Side-chain swaps in a minibinder against a hemerythrin domain-containing protein

The target is a hemerythrin domain-containing protein from Comamonadaceae.

Target sequence: MSDVVPPSHPSSTVNGITRTHGDIIAHLFDLAGLSTSAPLDAAARALAERAIDFFDRTMLAHHGAEEQHLFPAVLALAIDGAEREYVQALVSQLTEEHRKIEALWTELAQRLRLLIQGGTSPATDERIQRLVLDYGDHATREESELLPLCHAILQRAPESKQTQALLAMHREASD

Starting binder sequence: MKITERLRKLAKFLRKFGKKKADLGDDPFEAYRSQMKLFNKLKKYVYEDDDAFDEAIEKYRRRF

All structures here are predictions, and every statement about binding rests on a computed assessment of their interfaces, not on measurement.

The first design swaps K to R at position 12 and Q to H at position 35, and the modelled interface deteriorates sharply. In the starting binder, K12 on the first helix rests against target G33, and Q35 on the second helix lies against target F29. Arginine keeps the charge but enlarges the tip, while histidine replaces a flexible amide with a rigid ring. No reliable pose emerges, and the effects of the two swaps cannot be separated.

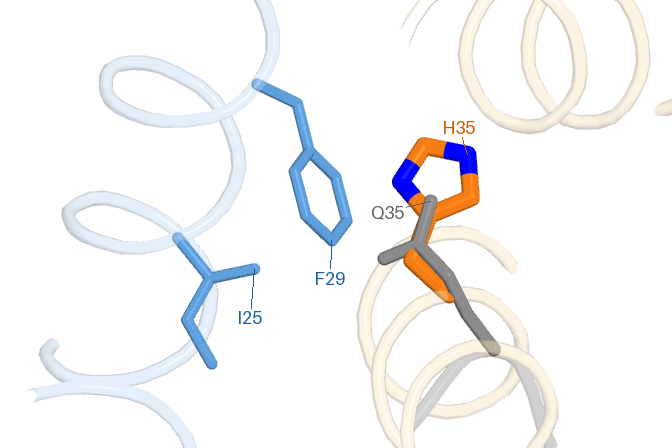
Q to H at position 35 near target I25 and F29, with the old side chain gray, the new one orange and target residues blue, as in all close-ups. Here and below, any dashes link polar atoms that lie close in one sampled model; a bond that most other predictions lack is treated as absent in the text.

Swapping Y to N at position 32 and R to N at position 33 makes predicted affinity far lower, and the binder cannot be placed with confidence. In the incumbent, still the starting sequence, Y32 on the second helix spreads over target T18, H21, G22, I25 and E143, whereas R33 has no stable partner. Asparagine is probably too small and polar to cover the tyrosine's patch, although the other swap may contribute.

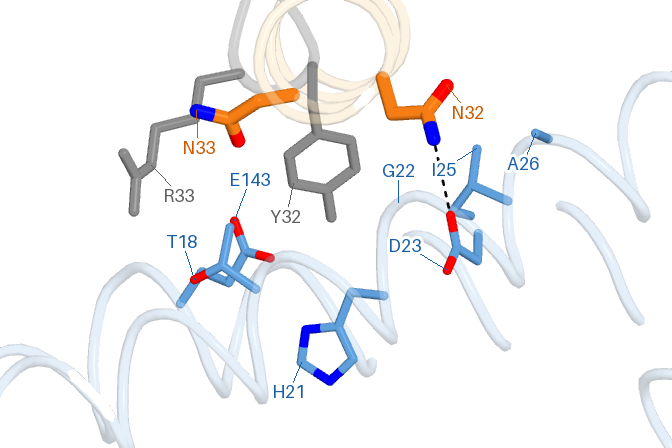
Y to N at position 32 and R to N at position 33, with target T18, H21, G22, I25 and E143.

The next design combines R to Y at position 8 with R to K at position 33 and is predicted to impair binding severely. Binder R8, on the first helix, lies against target G33 and S35, hydrogen-bonds to the backbone of loop residue L34 and forms a salt bridge with D125. Tyrosine cannot supply that charge, while lysine at position 33 is a conservative replacement. The model settles on no dependable pose.

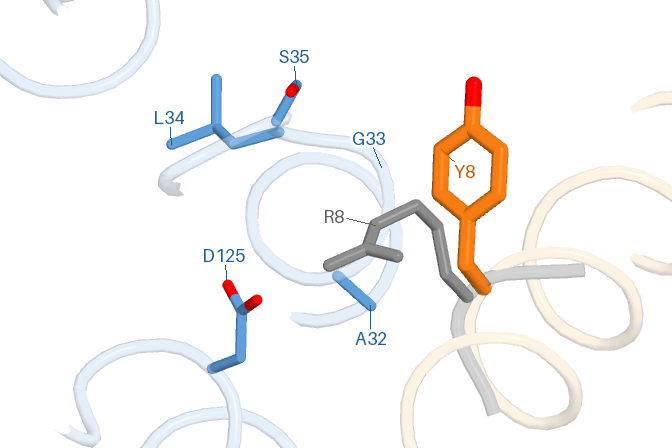
R to Y at position 8, with target G33, L34, S35 and D125.

With R to Y at position 8 alone, predicted affinity decreases. Y8 touches only target G33, giving up the salt bridge, the backbone hydrogen bond and the contact with S35, and binder K12 also leaves G33. The site appears to suit a long, positively charged hydrogen-bond donor. The decline is milder than in the previous design, which suggests that the swap at position 33 adds a cost of its own there.

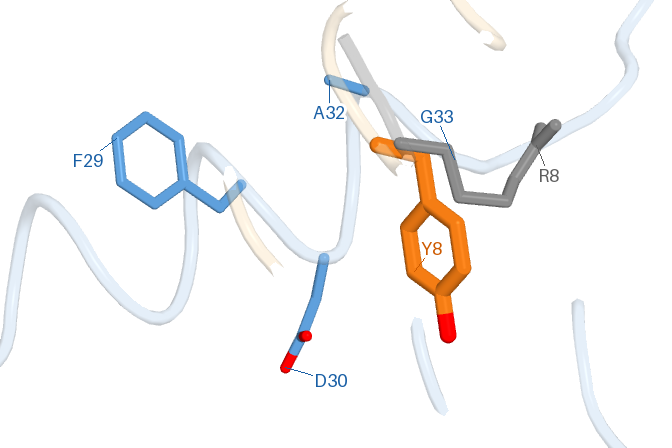
R to Y at position 8, with the old binder laid onto the new pose near target F29, D30, A32 and G33.

Pairing I to L at position 3 with R to K at position 8 is predicted to impair binding. L3, near the start of the first helix, settles against target Q129, which isoleucine only grazes. K8 retains the bonds to target D125 and L34 but not the packing on G33 and S35. Binder K12 and K43 also lose their contacts with target G33 and L133, respectively. Arginine's broad, flat end may matter in addition to its charge, though the paired swap leaves this uncertain.

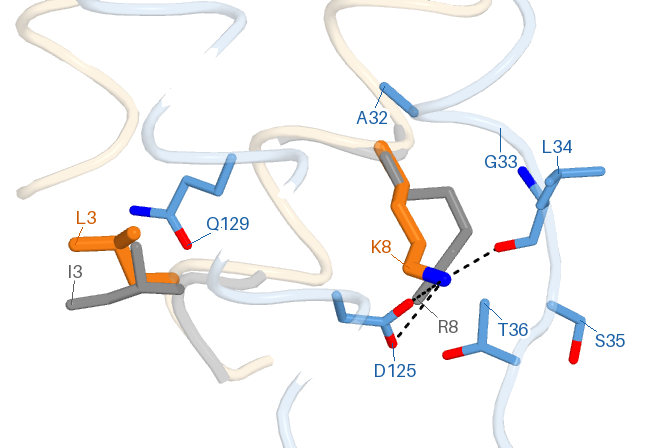
R to K at position 8 and I to L at position 3, with target G33, L34, S35, D125 and Q129.

The modelled interface deteriorates when F is swapped to L at position 39. The phenylalanine, on the second helix, fills a hydrophobic patch formed by target F29, V132, L133 and G136, whereas leucine only brushes G136. The smaller side chain apparently leaves the patch underfilled, and a new hydrogen bond from binder Y32 to target E143 does not compensate.

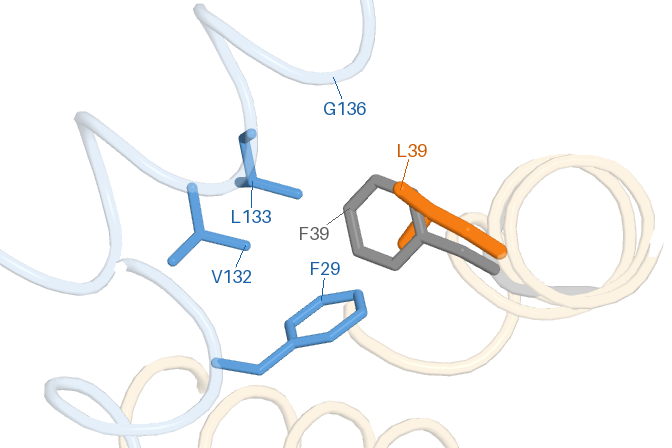
F to L at position 39, with target F29, V132, L133 and G136.

Predicted affinity decreases steeply with Y to N at position 32 and F to M at position 39. The design removes the aromatic rings that cover the target patches around I25 and V132, and it yields no credible pose. Methionine is hydrophobic but lacks a ring's flat face. Both designs containing N32 fare similarly, which points to that swap without isolating it.

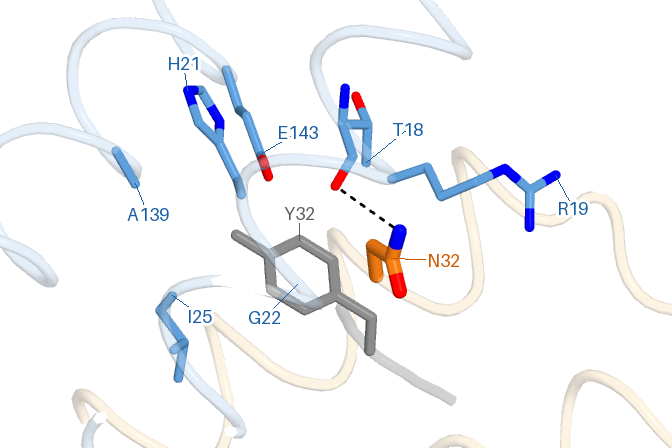
Y to N at position 32, with target T18, H21, G22, I25 and E143.

With F to L at position 29 and Y to E at position 47, the modelled interface improves, and this design becomes the incumbent. Binder L29 lies against target N15, T18 and R19 just as the phenylalanine does, so a ring seems unnecessary there. Y47 only skims target Q129 and L133, and E47 has no persistent contact. Binder F39 and K43 both lose touch with target L133. These contacts do not explain the gain, and neither swap can be credited alone.

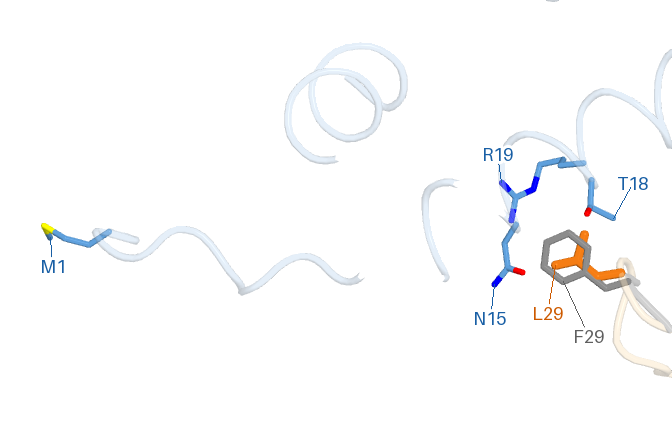
F to L at binder position 29, with target N15, T18 and R19.

Swapping L to S at position 29 and Y to S at position 32 is predicted to impair binding greatly. These neighbors on the second helix together cover the target surface from N15 to I25. No trustworthy pose results, plausibly because two small polar side chains leave too little surface to bury.

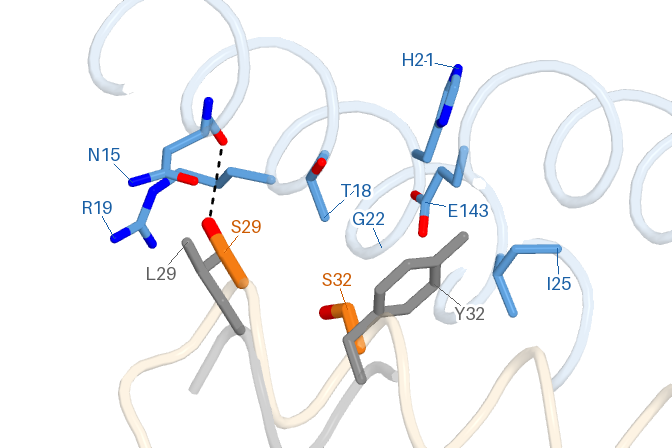
Y to S at position 32 and L to S at position 29, with target N15, T18, R19, H21, G22 and I25.

For K to P at position 12 together with Q to H at position 35, predicted affinity is much lower, and the binder's placement is again unresolved. The original residues contact target G33 and F29, respectively. Proline in the middle of the first helix would be expected to disrupt its backbone hydrogen bonds. However, H35 also appears in the first design, so either swap could be responsible.

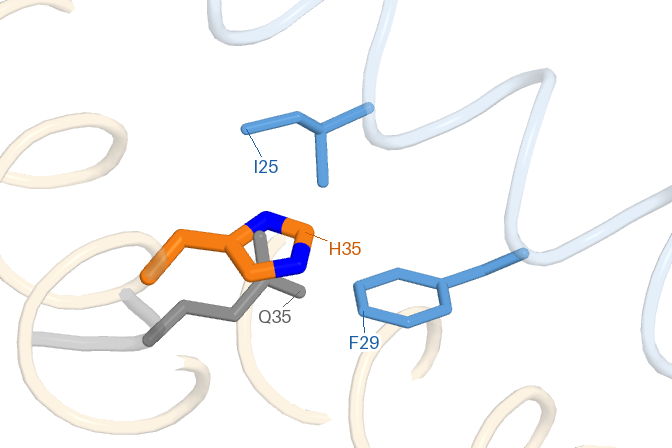
Q to H at position 35, with target I25 and F29.

A single swap of L to F at position 14 makes the modelled interface deteriorate markedly. Both side chains reach from the first helix to target F29, but with the larger one, binder R15 loses its packing on that ring and K12 leaves target G33. Binder I3 gains contact with target Q129. The extra bulk probably shifts the helix at a spot that leucine already fills.

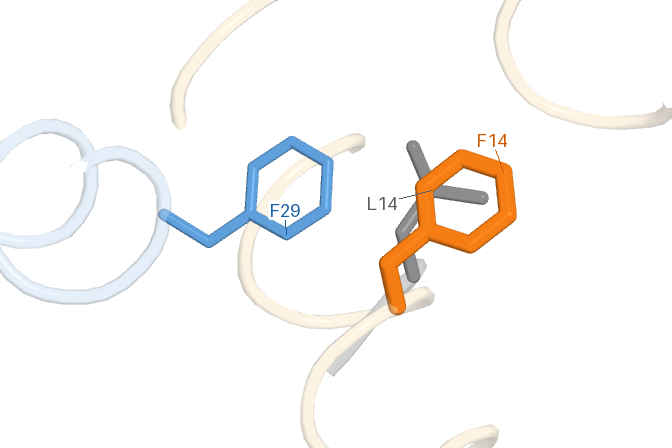
L to F at position 14, beside target F29.

Changing K to H at position 43 causes a large decrease in predicted affinity. Lysine, on the second helix, forms a salt bridge with target D137. Histidine still touches and hydrogen-bonds to D137, but it is shorter and mostly uncharged, and the salt bridge disappears. Elsewhere, binder L7 and R8 gain contacts with target A32, while binder T4, K12 and Y32 lose target E126, G33 and T18, respectively. The charge pair may therefore help hold the whole binder in register.

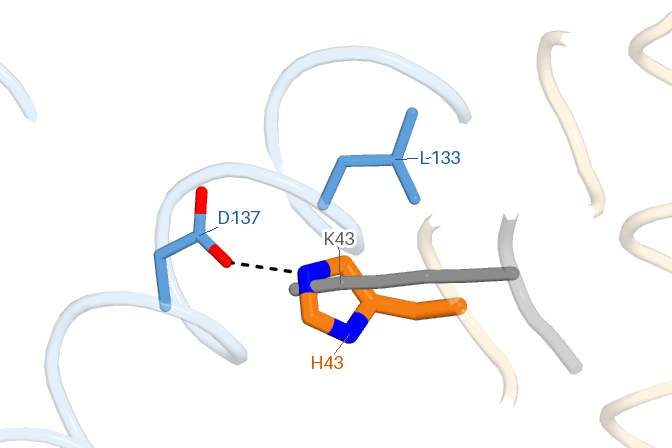
K to H at position 43, with target L133 and D137.

Predicted affinity increases with K to A at position 19, and the swap is carried into a new incumbent. Neither side chain makes lasting contact with the target, and the one gain is a distant hydrogen bond from binder Y32 to target E143. Alanine favors helices and may steady the first helix, but any such effect is indirect and the contacts do not establish it.

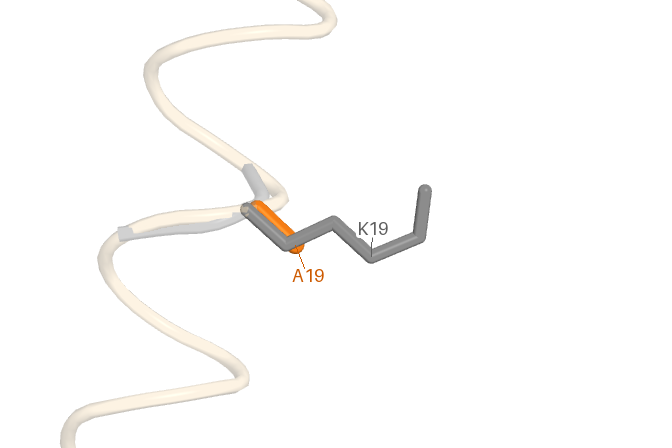
K to A at position 19, with no target residue close enough to be drawn.

When R to F at position 8 accompanies F to Y at position 39, the modelled interface deteriorates severely. F8 keeps only target G33, losing the salt bridge with D125 and the contacts with A32, L34 and S35. Y39 stays on target F29 but leaves V132, perhaps because its hydroxyl suits the hydrophobic patch poorly. Binder K12 again leaves G33. Both swaps shed contacts, so their shares of the decline are unknown.

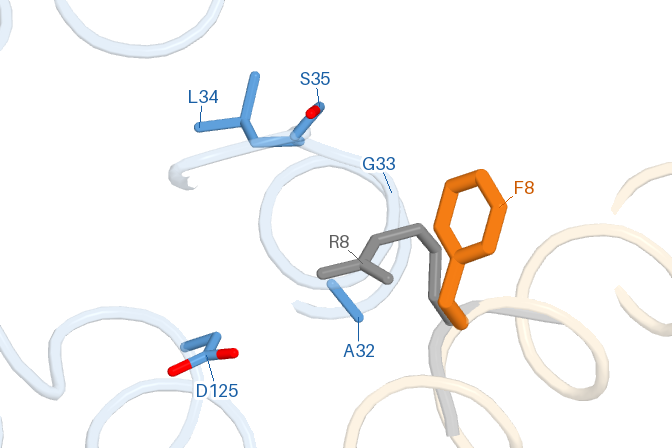
R to F at position 8, with target A32, G33, L34, S35 and D125.

The combination of I to P at position 3 and G to K at position 18 is predicted to improve binding and becomes the incumbent. P3 grazes target Q129 as isoleucine does, and K18 lightly touches target G22, where glycine has no steady contact. Binder R15 gains a hydrogen bond to the backbone of target F29, F39 regains target L133, and E47 hydrogen-bonds to target Q129, while R8 stops packing on L34 and K12 leaves G33. Proline is tolerated in a helix's first turn and lysine favors helices more than glycine does, so either swap might help by shaping the first helix.

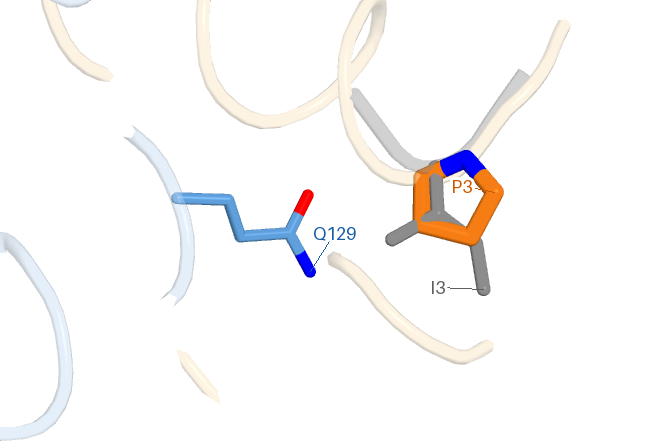
I to P at position 3, near target Q129.

Swapping T to P at position 4 leaves predicted affinity essentially unchanged, and the incumbent stays. Proline rests on target D125, E126 and Q129 as threonine does, but the backbone hydrogen bond to Q129 is gone, as is the contact of binder M36 with target G136. Packing seems to matter more here than that bond.

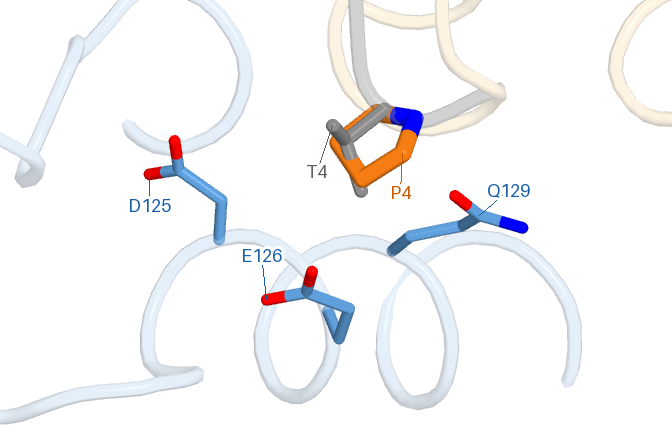
T to P at position 4, with target D125, E126 and Q129.

The best design overall carries I to P at position 3, G to K at position 18, K to A at position 19, F to L at position 29 and Y to E at position 47. Its interface is modelled with confidence, and its predicted affinity is far higher than that of the starting binder.

Best binder sequence: MKPTERLRKLAKFLRKFKAKKADLGDDPLEAYRSQMKLFNKLKKYVEEDDDAFDEAIEKYRRRF

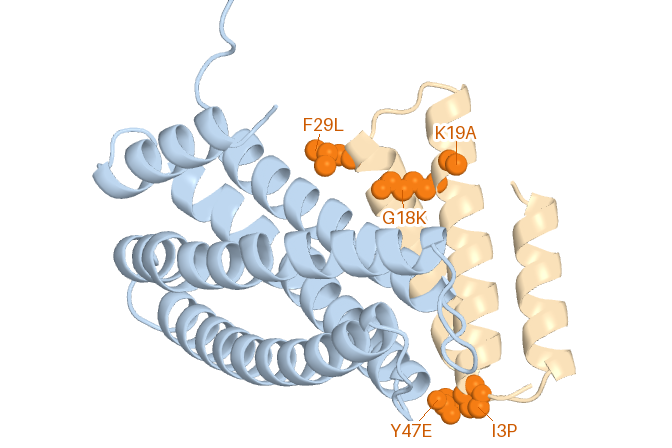
The whole final complex, with the target pale blue, the binder pale orange and side chains that differ from the start as orange spheres.

For this target, the predictions favor a binder that surrounds target F29 with A11, L14, R15, Q35 and F39. Position 39 is best served by phenylalanine, which also reaches target V132 and L133, and position 14 by leucine rather than a bulkier ring. Positive residues meet the target's aspartates: R8 pairs with D125 while gripping the L34 loop, R15 with D30, and K43 with D137. Binder L29 and Y32 cover the target surface from N15 to I25, although the case for tyrosine comes only from paired swaps.

The predictions disfavor aromatic residues at position 8, histidine at position 43 and leucine at position 39. With less certainty, they also disfavor lysine at position 8, small polar residues at position 32, histidine at position 35 and proline within the body of a helix. The predicted gains come from swaps at the margins of the interface or outside it, with the central hydrophobic residues and charge pairs left in place.